The target is a metal-dependent transcriptional regulator from Chloroflexota.

Target sequence: MNVLRRQRLWEVFLHDHLKIEWALIYEFACALEHATAPEVTEALAVFLGEPTVCPRGNPIPSADGSFKPVDGFPLSELEVGGRARVMAVNATATDVLRYLQERAILPGSEVKVLEAAPLQGPLTLLVGNGETALGLSMAEFVLVKRIKP

Starting minibinder: DDDDEEIDFARDLLKDFYRDPRRYLSDREKKIVRVLLRLFRRIRKPEDKEFFILVLELVLKEIARKNKKAQKYFERFEREIERLRRRRRRR

Folding the sequences together gives this model.
């Protein structure tokens, strides 16, 4: 039984078809996953057009359990002055997801590290036109890929 | 619209199921039904309505398999959805 496949297919339906707020999709999908038989899972996959990536940027495993890992590294490891695109958010707590959503830190967003405070202090990020601070523990949940200046 | 009748019925049935004072549902099942109830306000496209009715049927079937006290709600869902679909076909 592939729990990740069921849960992530639900995320696509909730987000893309029902327009549920991004920060809530994991919580709703997790609840619905518990009531999802294999036949429902596969009907959902067919209905959605066999998506391979969920709205959090995480891979949706195939029916056989295979998937391609996210190509990226934690935002906490991006150097000062570095620019990157958010590839995935692997956090599951609604309050963490909402914190990131409120700062526009979502798959597809561009970020730049303006400053890294010492002693494991927060990063200061430019996200679109706004500056925001993000703690390193939250930055660990955000997978990014470098983009050229 | 015919799809709206099915959705309205399904919503009302799930409300009755959720609020049944005899506590047919486990805490997990209550959370599932509560989430489904919140989704009814978001369904707009005909294809999404049709798919959501299928999902509800299968979820209720699964709950009824594990919780015999829920069987009457599943049977009522099956009967009334079929009746509404017959009425739609005659038009």
């Amino acid at each position: 039984m592939n729990v990740l496949r069921r849960q992530r297919l639900w995320e696509v339906f909730l987000h893309d078809h029902l327009k549920i707020e991004w920060a809530l999709i994991y919580e709703f999908a997790c609840a619905l996953e518990h009531a999802t038989a294999p036949e429902v899972t596969e009907a959902l996959a067919v209905f959605l057009g066999e998506p391979t990536v969920c709205p959090r940027g995480n891979p949706i495993p195939s029916a056989d359990g295979s998937f391609k890992p996210v190509d990226g590294f934690p935002l906490s490891e991006l150097e000062v002055g570095g620019r990157a695109r958010v590839m995935a958010v692997n956090a599951t707590a609604t309050d963490v997801l909402r914190y990131l959503q409120e700062r526009a830190i979502l798959p597809g967003s561009e970020v730049k590290v303006l400053e890294a405070a010492p002693l494991q202090g927060p990063l200061t990020l430019l996200v679109g036109n706004g500056e925001t601070a993000l703690g390193l523990s939250m930055a660990e949940f955000v997978l990014v890929k470098r983009i050229k200046p | 619209d015919d799809d709206d009748e099915e959705i309205d019925f399904a919503r009302d049935l799930l409300k009755d199921f959720y609020r049944d004072p005899r506590r047919y549902l486990s805490d997990r099942e209550k959370k599932i039904v509560r989430v489904l109830l919140r989704l009814f306000r978001r369904i707009r496209k005909p294809e999404d309505k049709e798919f959501f009715i299928l999902v509800l049927e299968l979820v209720l079937k699964e709950i009824a398999r594990k919780n015999k006290k829920a069987q009457k709600y599943f049977e009522r869902f099956e009967r009334e959805i079929e009746r509404l679909r017959r009425r739609r076909r005659r038009r």

All structures and binding outcomes here come from computed models of the complex, not from measurements.

The first trial is R28A+L39G, both in the binder's second helix. Arg28 hydrogen-bonds to the target's His34, while Leu39 sits against a hydrophobic patch formed by the target's Leu14, Leu18, Ile20 and Phe28. Predicted affinity is about the same, so the starting sequence remains the working design. Ala28 has no steady partner, Gly39 only grazes the target's Leu18, and the binder's Leu36, Arg42 and Val59 also lose contacts. The binder's Phe52 now reaches that same leucine, which may partly make up for the losses.

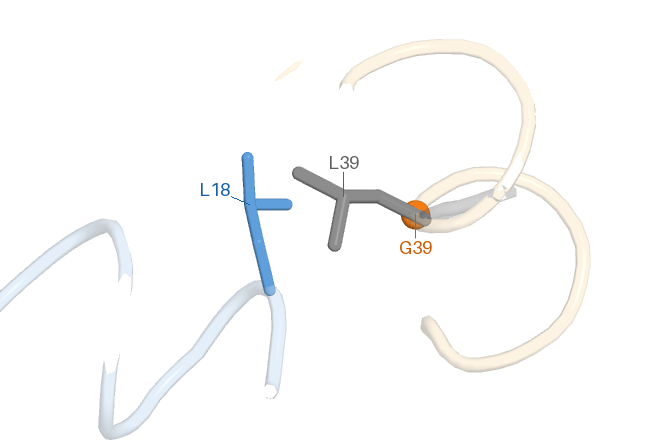
L39G beside the target's Leu18, with the old binder laid onto the new pose, the old side chain in gray, the new in orange and the target in blue. Dashes in these pictures mark polar contacts in a single prediction; some don't hold up in repeat predictions, and the text doesn't count them.

Next comes I32V+D48P. The binder's Ile32, in the second helix, rests on the target's Ala31 and Ala35, and Asp48, in the third helix, hydrogen-bonds to the target's His17. The variant ranks lower, and its position on the target is uncertain. Proline lacks the backbone NH that helical hydrogen bonding uses, making it a plausible culprit, though the valine may contribute.

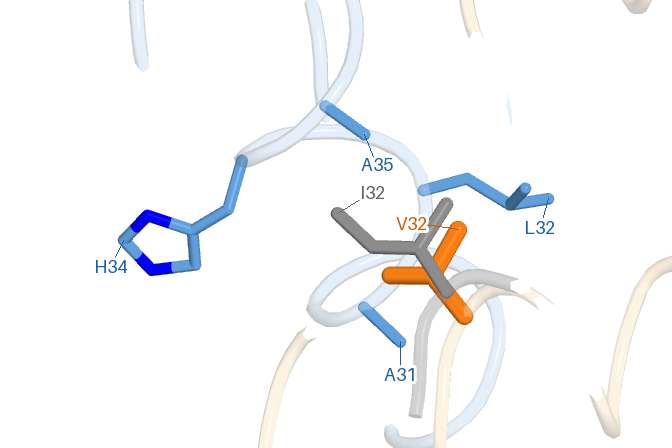
I32V with the target's Ala31, Leu32, His34 and Ala35.

R42H changes a second-helix arginine that lies across the target's Leu18 and Ile20 and hydrogen-bonds to the backbone of its Lys19. Predicted affinity is higher, and the edit enters the working design. His42 keeps both hydrophobic contacts without the hydrogen bond. A compact ring may cover this surface at a lower cost than a long, flexible, charged side chain.

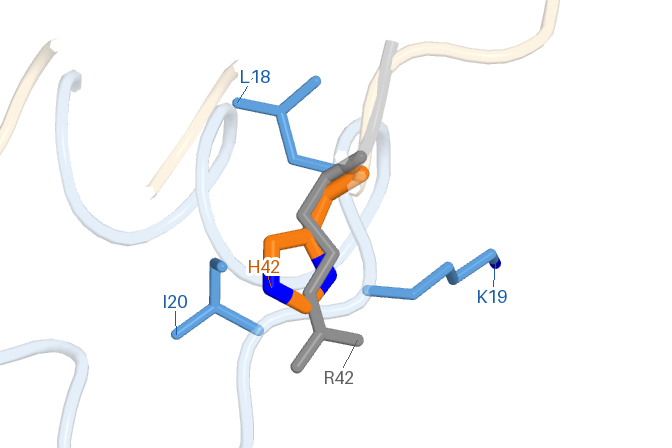
R42H next to the target's Leu18, Lys19 and Ile20.

L39F+I43Y puts aromatic rings in place of the binder's Leu39, on the hydrophobic patch, and Ile43, a loop residue that just brushes the target's Leu18. The modelled interface deteriorates sharply, leaving no reliable arrangement to inspect. The larger side chains may crowd the surface around the target's Leu18, but their effects cannot be separated.

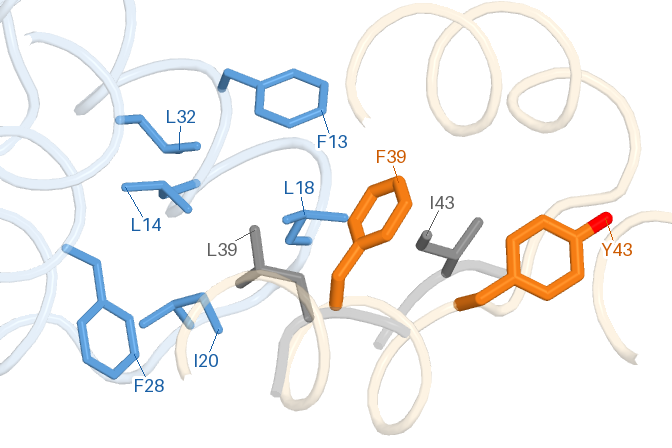
L39F+I43Y among the target's Leu14, Leu18, Ile20 and Phe28.

In I32E+D48S, the binder's Ile32, now resting on the target's Ala35, becomes acidic, and Asp48, the partner of the target's His17, becomes small and neutral. The pair is predicted to impair binding. The model is too uncertain to show new contacts, but a carboxylate may be poorly suited to a nonpolar surface, and serine may fall short of the histidine.

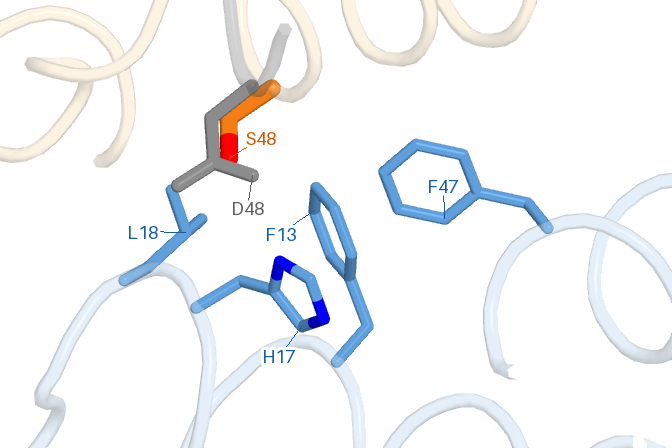
D48S near the target's Phe13, His17, Leu18 and Phe47.

F51L alters a third-helix residue whose ring nestles among the target's Phe13, Leu44 and Phe47. This variant is inferior by the score and has no dependable placement. Because the edit comes alone, the loss can be assigned to binder position 51. Leucine is still hydrophobic, so this aromatic-lined site probably favors the size and flat face of phenylalanine.

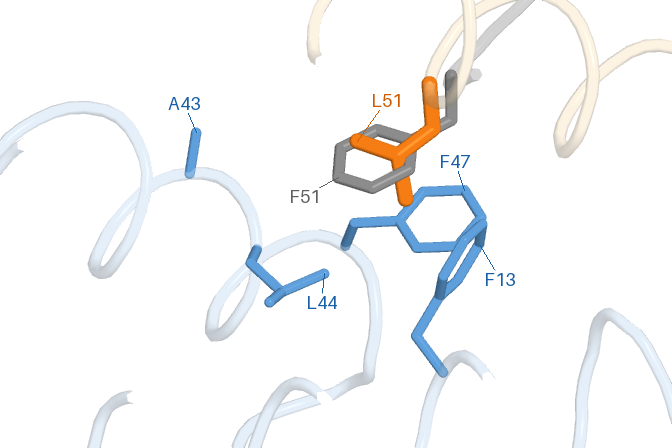
F51L with the target's Phe13, Ala43, Leu44 and Phe47.

R38Y+I43W replaces the binder's Arg38, which lies along the target's Phe28 from the second helix, and Ile43, at the fringe of the target's Leu18. Predicted affinity is much lower, and the complex is not modelled with confidence. As in the trial containing I43Y, a bulky ring in the loop may be hard to accommodate, although losing the arginine could matter too.

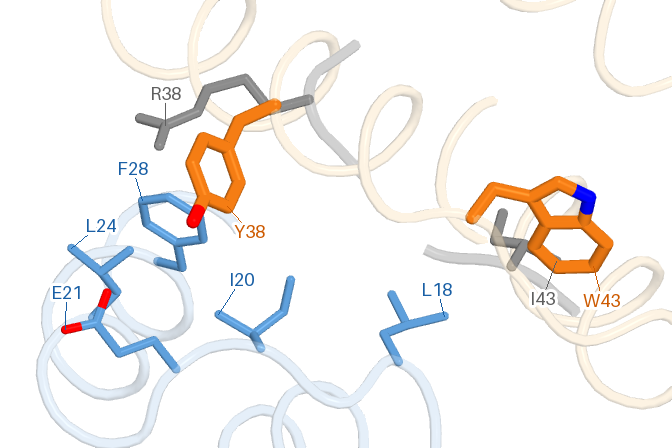
R38Y+I43W beside the target's Leu18, Ile20, Leu24 and Phe28.

I32R brings a long, positively charged side chain to the binder position facing the target's Ala35. The ranking is essentially unchanged, and the working design keeps isoleucine. Arg32 makes the same contact with that alanine, perhaps using its hydrocarbon stem while the charged tip stays in water. Binder position 32 therefore seems not to need a strictly hydrophobic residue.

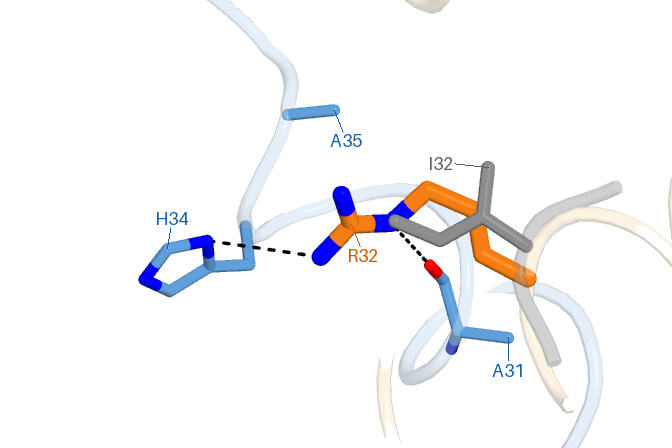
I32R near the target's Ala31, His34 and Ala35.

V35K+L39F edits successive turns of the binder's second helix. Val35 touches the target's Phe28 and Leu32, and Leu39 covers the adjoining hydrophobic patch. The design ranks lower, with no trustworthy picture of its contacts. Lysine may bring an unpaired charge onto a greasy surface, and phenylalanine may fit the patch less well than leucine.

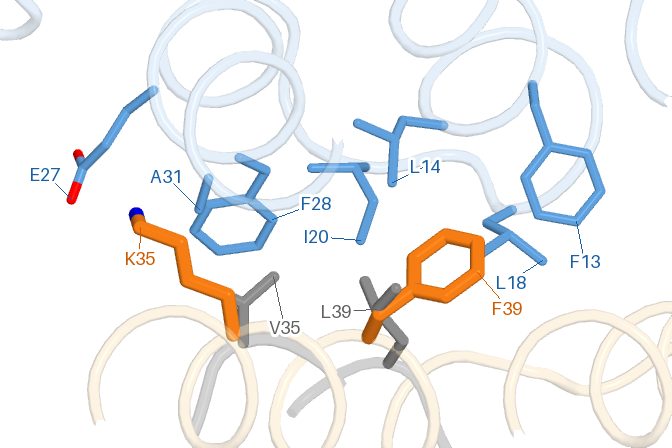
V35K+L39F laid onto the earlier design's pose, with the target's Leu14, Leu18, Ile20, Glu27 and Phe28.

K31S+L36F+F51H spans both contacting helices. The binder's Lys31 leans on the target's Ala31, Leu36 on the target's Leu32, and Phe51 on the target's Phe13, Leu44 and Phe47. Predicted affinity is lower, and how the variant would sit is unclear. A smaller, more polar ring at position 51 is a reasonable suspect given F51L, but the other edits may share responsibility.

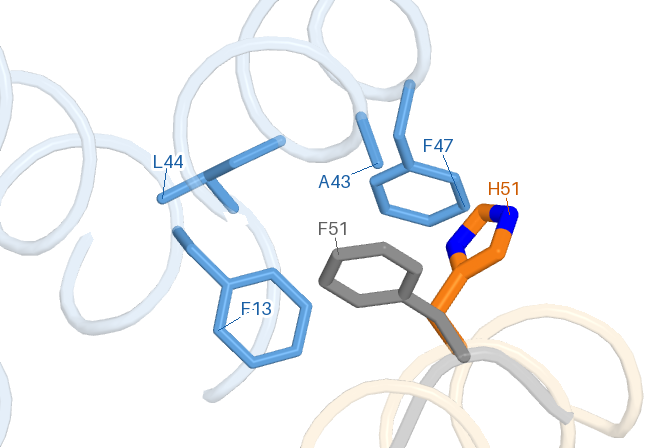
F51H laid onto the earlier design's pose, with the target's Phe13, Ala43, Leu44 and Phe47.

R38K+L39K places lysines side by side in the binder. Both original residues touch the target's Phe28, and Leu39 also reaches the target's Leu14, Leu18 and Ile20. The result is far inferior by the score, without a credible bound arrangement. Arginine to lysine preserves charge, so the likelier cost is pulling a new charge out of water and onto the hydrophobic patch.

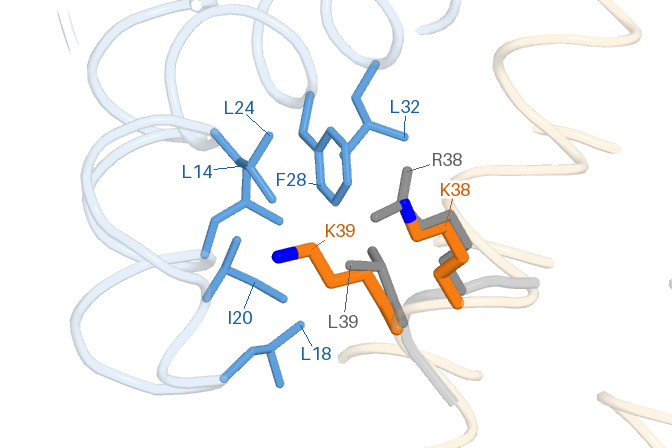
R38K+L39K laid onto the earlier design's pose, near the target's Leu14, Leu18, Ile20 and Phe28.

The next trial is L36I+D48E+E62V. The binder's Leu36 contacts the target's Leu32, Asp48 bonds to the target's His17, and Glu62, in the third helix, skims the target's Ala35. Together the edits are predicted to impair binding severely. There are no reliable contacts to explain why. Even the conservative swaps change geometry, since isoleucine branches closer to the backbone and glutamate holds its charge farther out.

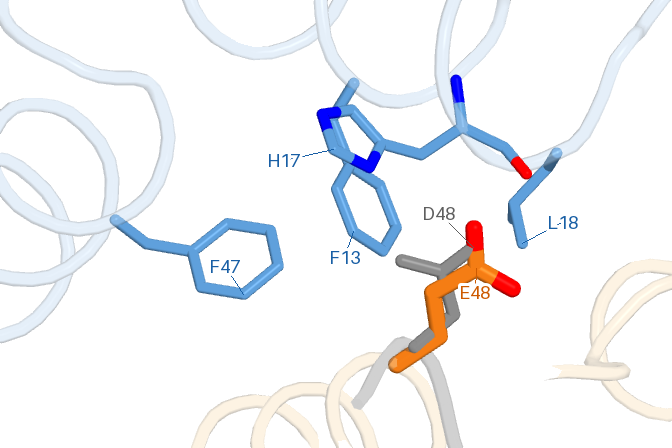
D48E beside the target's Phe13, His17, Leu18 and Phe47.

V35M+L39Y enlarges the binder's Val35, which meets the target's Phe28 and Leu32, along with Leu39 on the neighboring patch. This variant ranks far lower and cannot be placed with confidence. Tyrosine adds both bulk and a polar hydroxyl, and the result fits the idea that position 39 has little room for a ring. Methionine could add to the crowding.

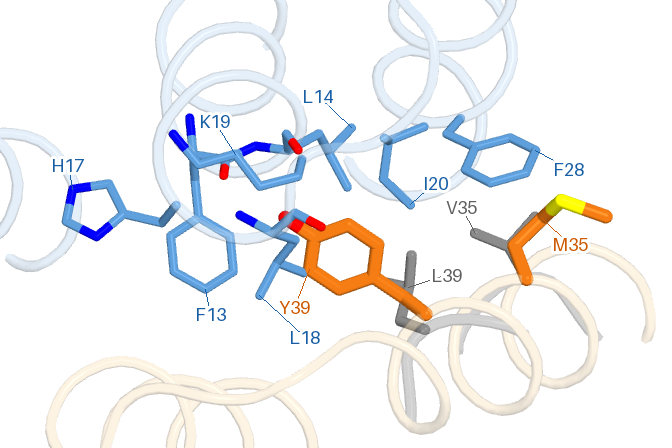
V35M+L39Y laid onto the earlier design's pose, with the target's Leu14, Leu18, Ile20 and Phe28.

I32A+E47R is made on a working design that still carries only R42H. The binder's Ile32 rests on the target's Ala35, and its Glu47, in the third helix, makes only glancing contact with the target's Phe47. The modelled interface improves greatly, and both edits are kept.

The binder's Arg47 now lies against the target's Phe47 and hydrogen-bonds to its backbone, while Ala32 lightly touches the target's Ala31, Leu32 and Ala35. Elsewhere, the binder's Glu62 gains contact with the target's Ala37, and its Val59 leaves the target's Ala35. Arginine can donate a hydrogen bond to a backbone carbonyl, which charged glutamate cannot, and alanine favors a helix while taking up little room. Either edit, or both, could account for the gain.

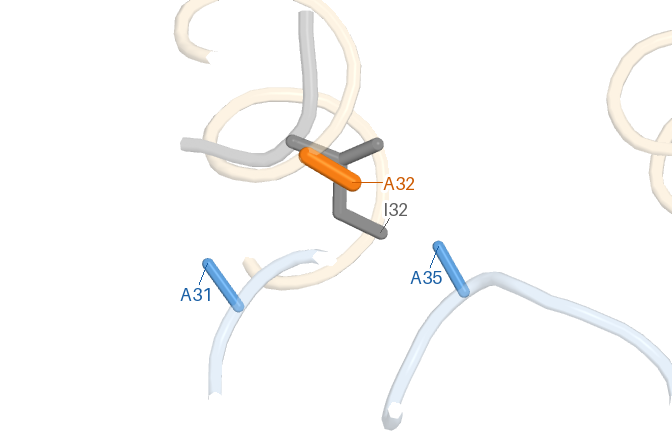
I32A facing the target's Ala31 and Ala35.

L39Q+D48H changes the binder's Leu39, currently against the target's Leu14, Leu18 and Ile20, and Asp48, still bonded to the target's His17. Predicted affinity is far lower, and the binding geometry is unresolved. Glutamine is near leucine in size, but its amide would probably find few hydrogen-bond partners on this patch. The new histidine's share of the loss is unknown.

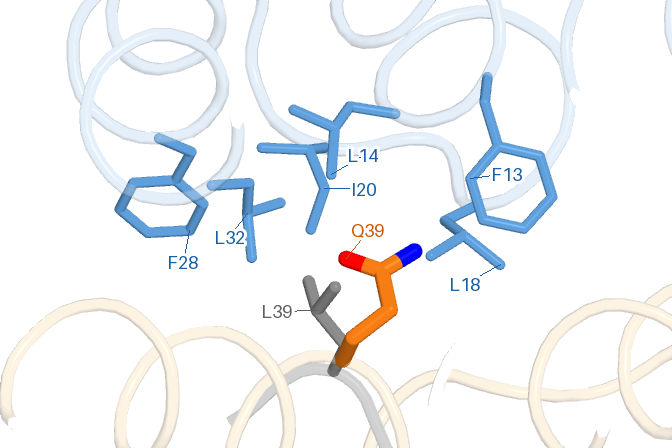
L39Q laid onto the earlier design's pose, among the target's Leu14, Leu18, Ile20 and Phe28.

A32V+H42W adds size at the binder's Ala32, in light contact with the target's Ala31, Leu32 and Ala35, and at His42, which covers the target's Leu18 and Ile20. The modelled interface deteriorates markedly. Val32 presses on the target's Ala35, and Trp42 meets the target's Ile20 and Phe28 but leaves its Leu18. The binder's Val35 picks up the target's Ala31, while its Glu62 loses the target's Ala37. The added bulk may shift how the binder sits, though these exchanges do not clearly explain so large a drop.

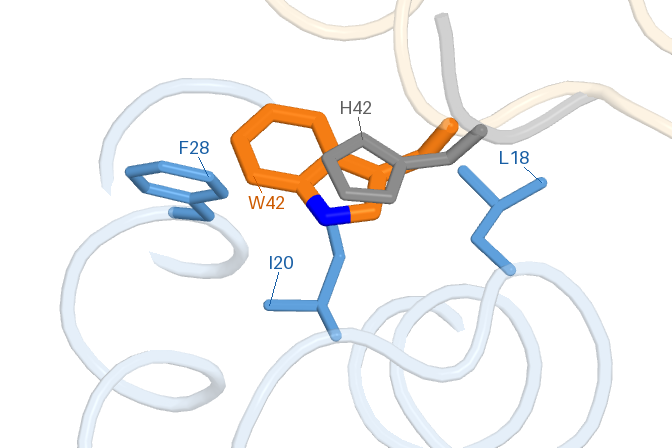
H42W with the target's Leu18, Ile20 and Phe28.

R28D+I43V reverses the charge of the binder's Arg28, which now touches the target's His34 without a hydrogen bond, and trims Ile43, barely within reach of the target's Leu18. The variant is superior by the score and becomes the working design. Asp28 stays against the histidine, and Val43 settles more fully onto the leucine. A smaller loop residue may seat more easily, and an acid may suit the histidine, but neither edit is tested alone.

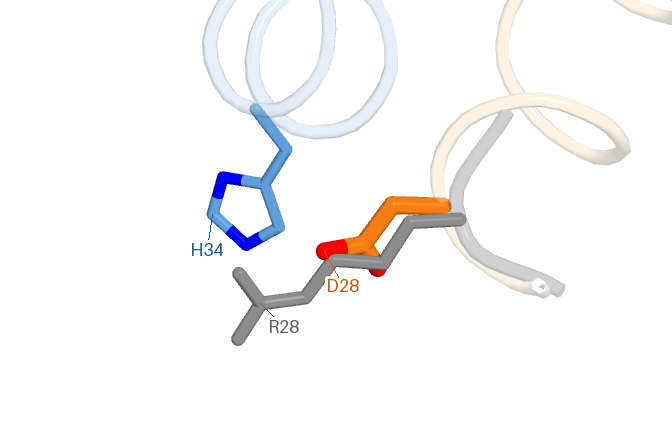
R28D next to the target's His34.

D48V+V59M+E62D falls entirely in the binder's third helix. Asp48 hydrogen-bonds to the target's His17, Val59 grazes the target's Thr36, and Glu62 contacts the target's Ala37. The combination is predicted to improve binding and is carried forward.

Val48 gives up the histidine for the target's Phe13, Met59 reaches the target's Ala35, and Asp62 remains on the target's Ala37. The binder's Ala32 also closes onto the target's Leu32, while its Lys31 and Val43 lose their contacts with the target's Ala31 and Leu18. The new nonpolar packing may outweigh the lost hydrogen bond, which appears dispensable in this setting, but the gain belongs to the edits as a group.

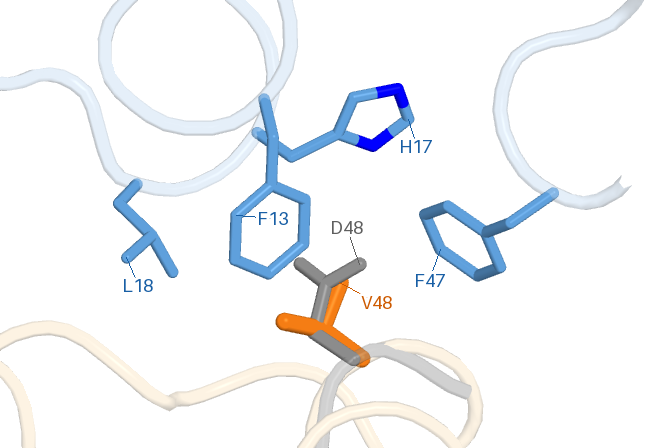
D48V near the target's Phe13, His17, Leu18 and Phe47.

The best design overall carries R28D+I32A+R42H+I43V+E47R+D48V+V59M+E62D. It ranks far higher than the starting design, and its interface is predicted with confidence.

Final sequence: DDDDEEIDFARDLLKDFYRDPRRYLSDDEKKAVRVLLRLFRHVRKPRVKEFFILVLELMLKDIARKNKKAQKYFERFEREIERLRRRRRRR

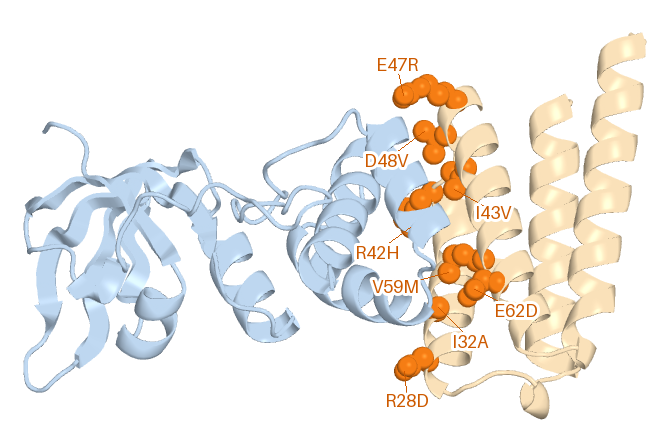
The whole final complex, with the target in pale blue, the binder in pale orange and the side chains that differ from the start as orange spheres.

For this target, the predictions favor a mostly hydrophobic face built from the binder's second and third helices. On the second helix, Leu39 covers the target's Leu14, Leu18, Ile20 and Phe28, while the binder's Val35, Leu36 and Arg38 extend the contact over the target's Phe28 and Leu32. A compact histidine at binder position 42 is preferred to arginine. On the third helix, the aromatic Phe51 fits among the target's Phe13, Ala43, Leu44 and Phe47, and the nonpolar Val48, Val55, Leu58 and Met59 meet the target's Phe13, Trp10, Val40 and Ala35, respectively.

Around that core, the favored combinations give the binder small residues at positions 32 and 43, an arginine at 47 that bonds to the target's backbone, and aspartates at 28 and 62 beside the target's His34 and Ala37. The predictions argue against shrinking the binder's Phe51. Less directly, since these edits always come with others, they also discourage aromatic, polar or charged side chains at binder position 39, large rings at 43, tryptophan at 42 and proline within the third helix.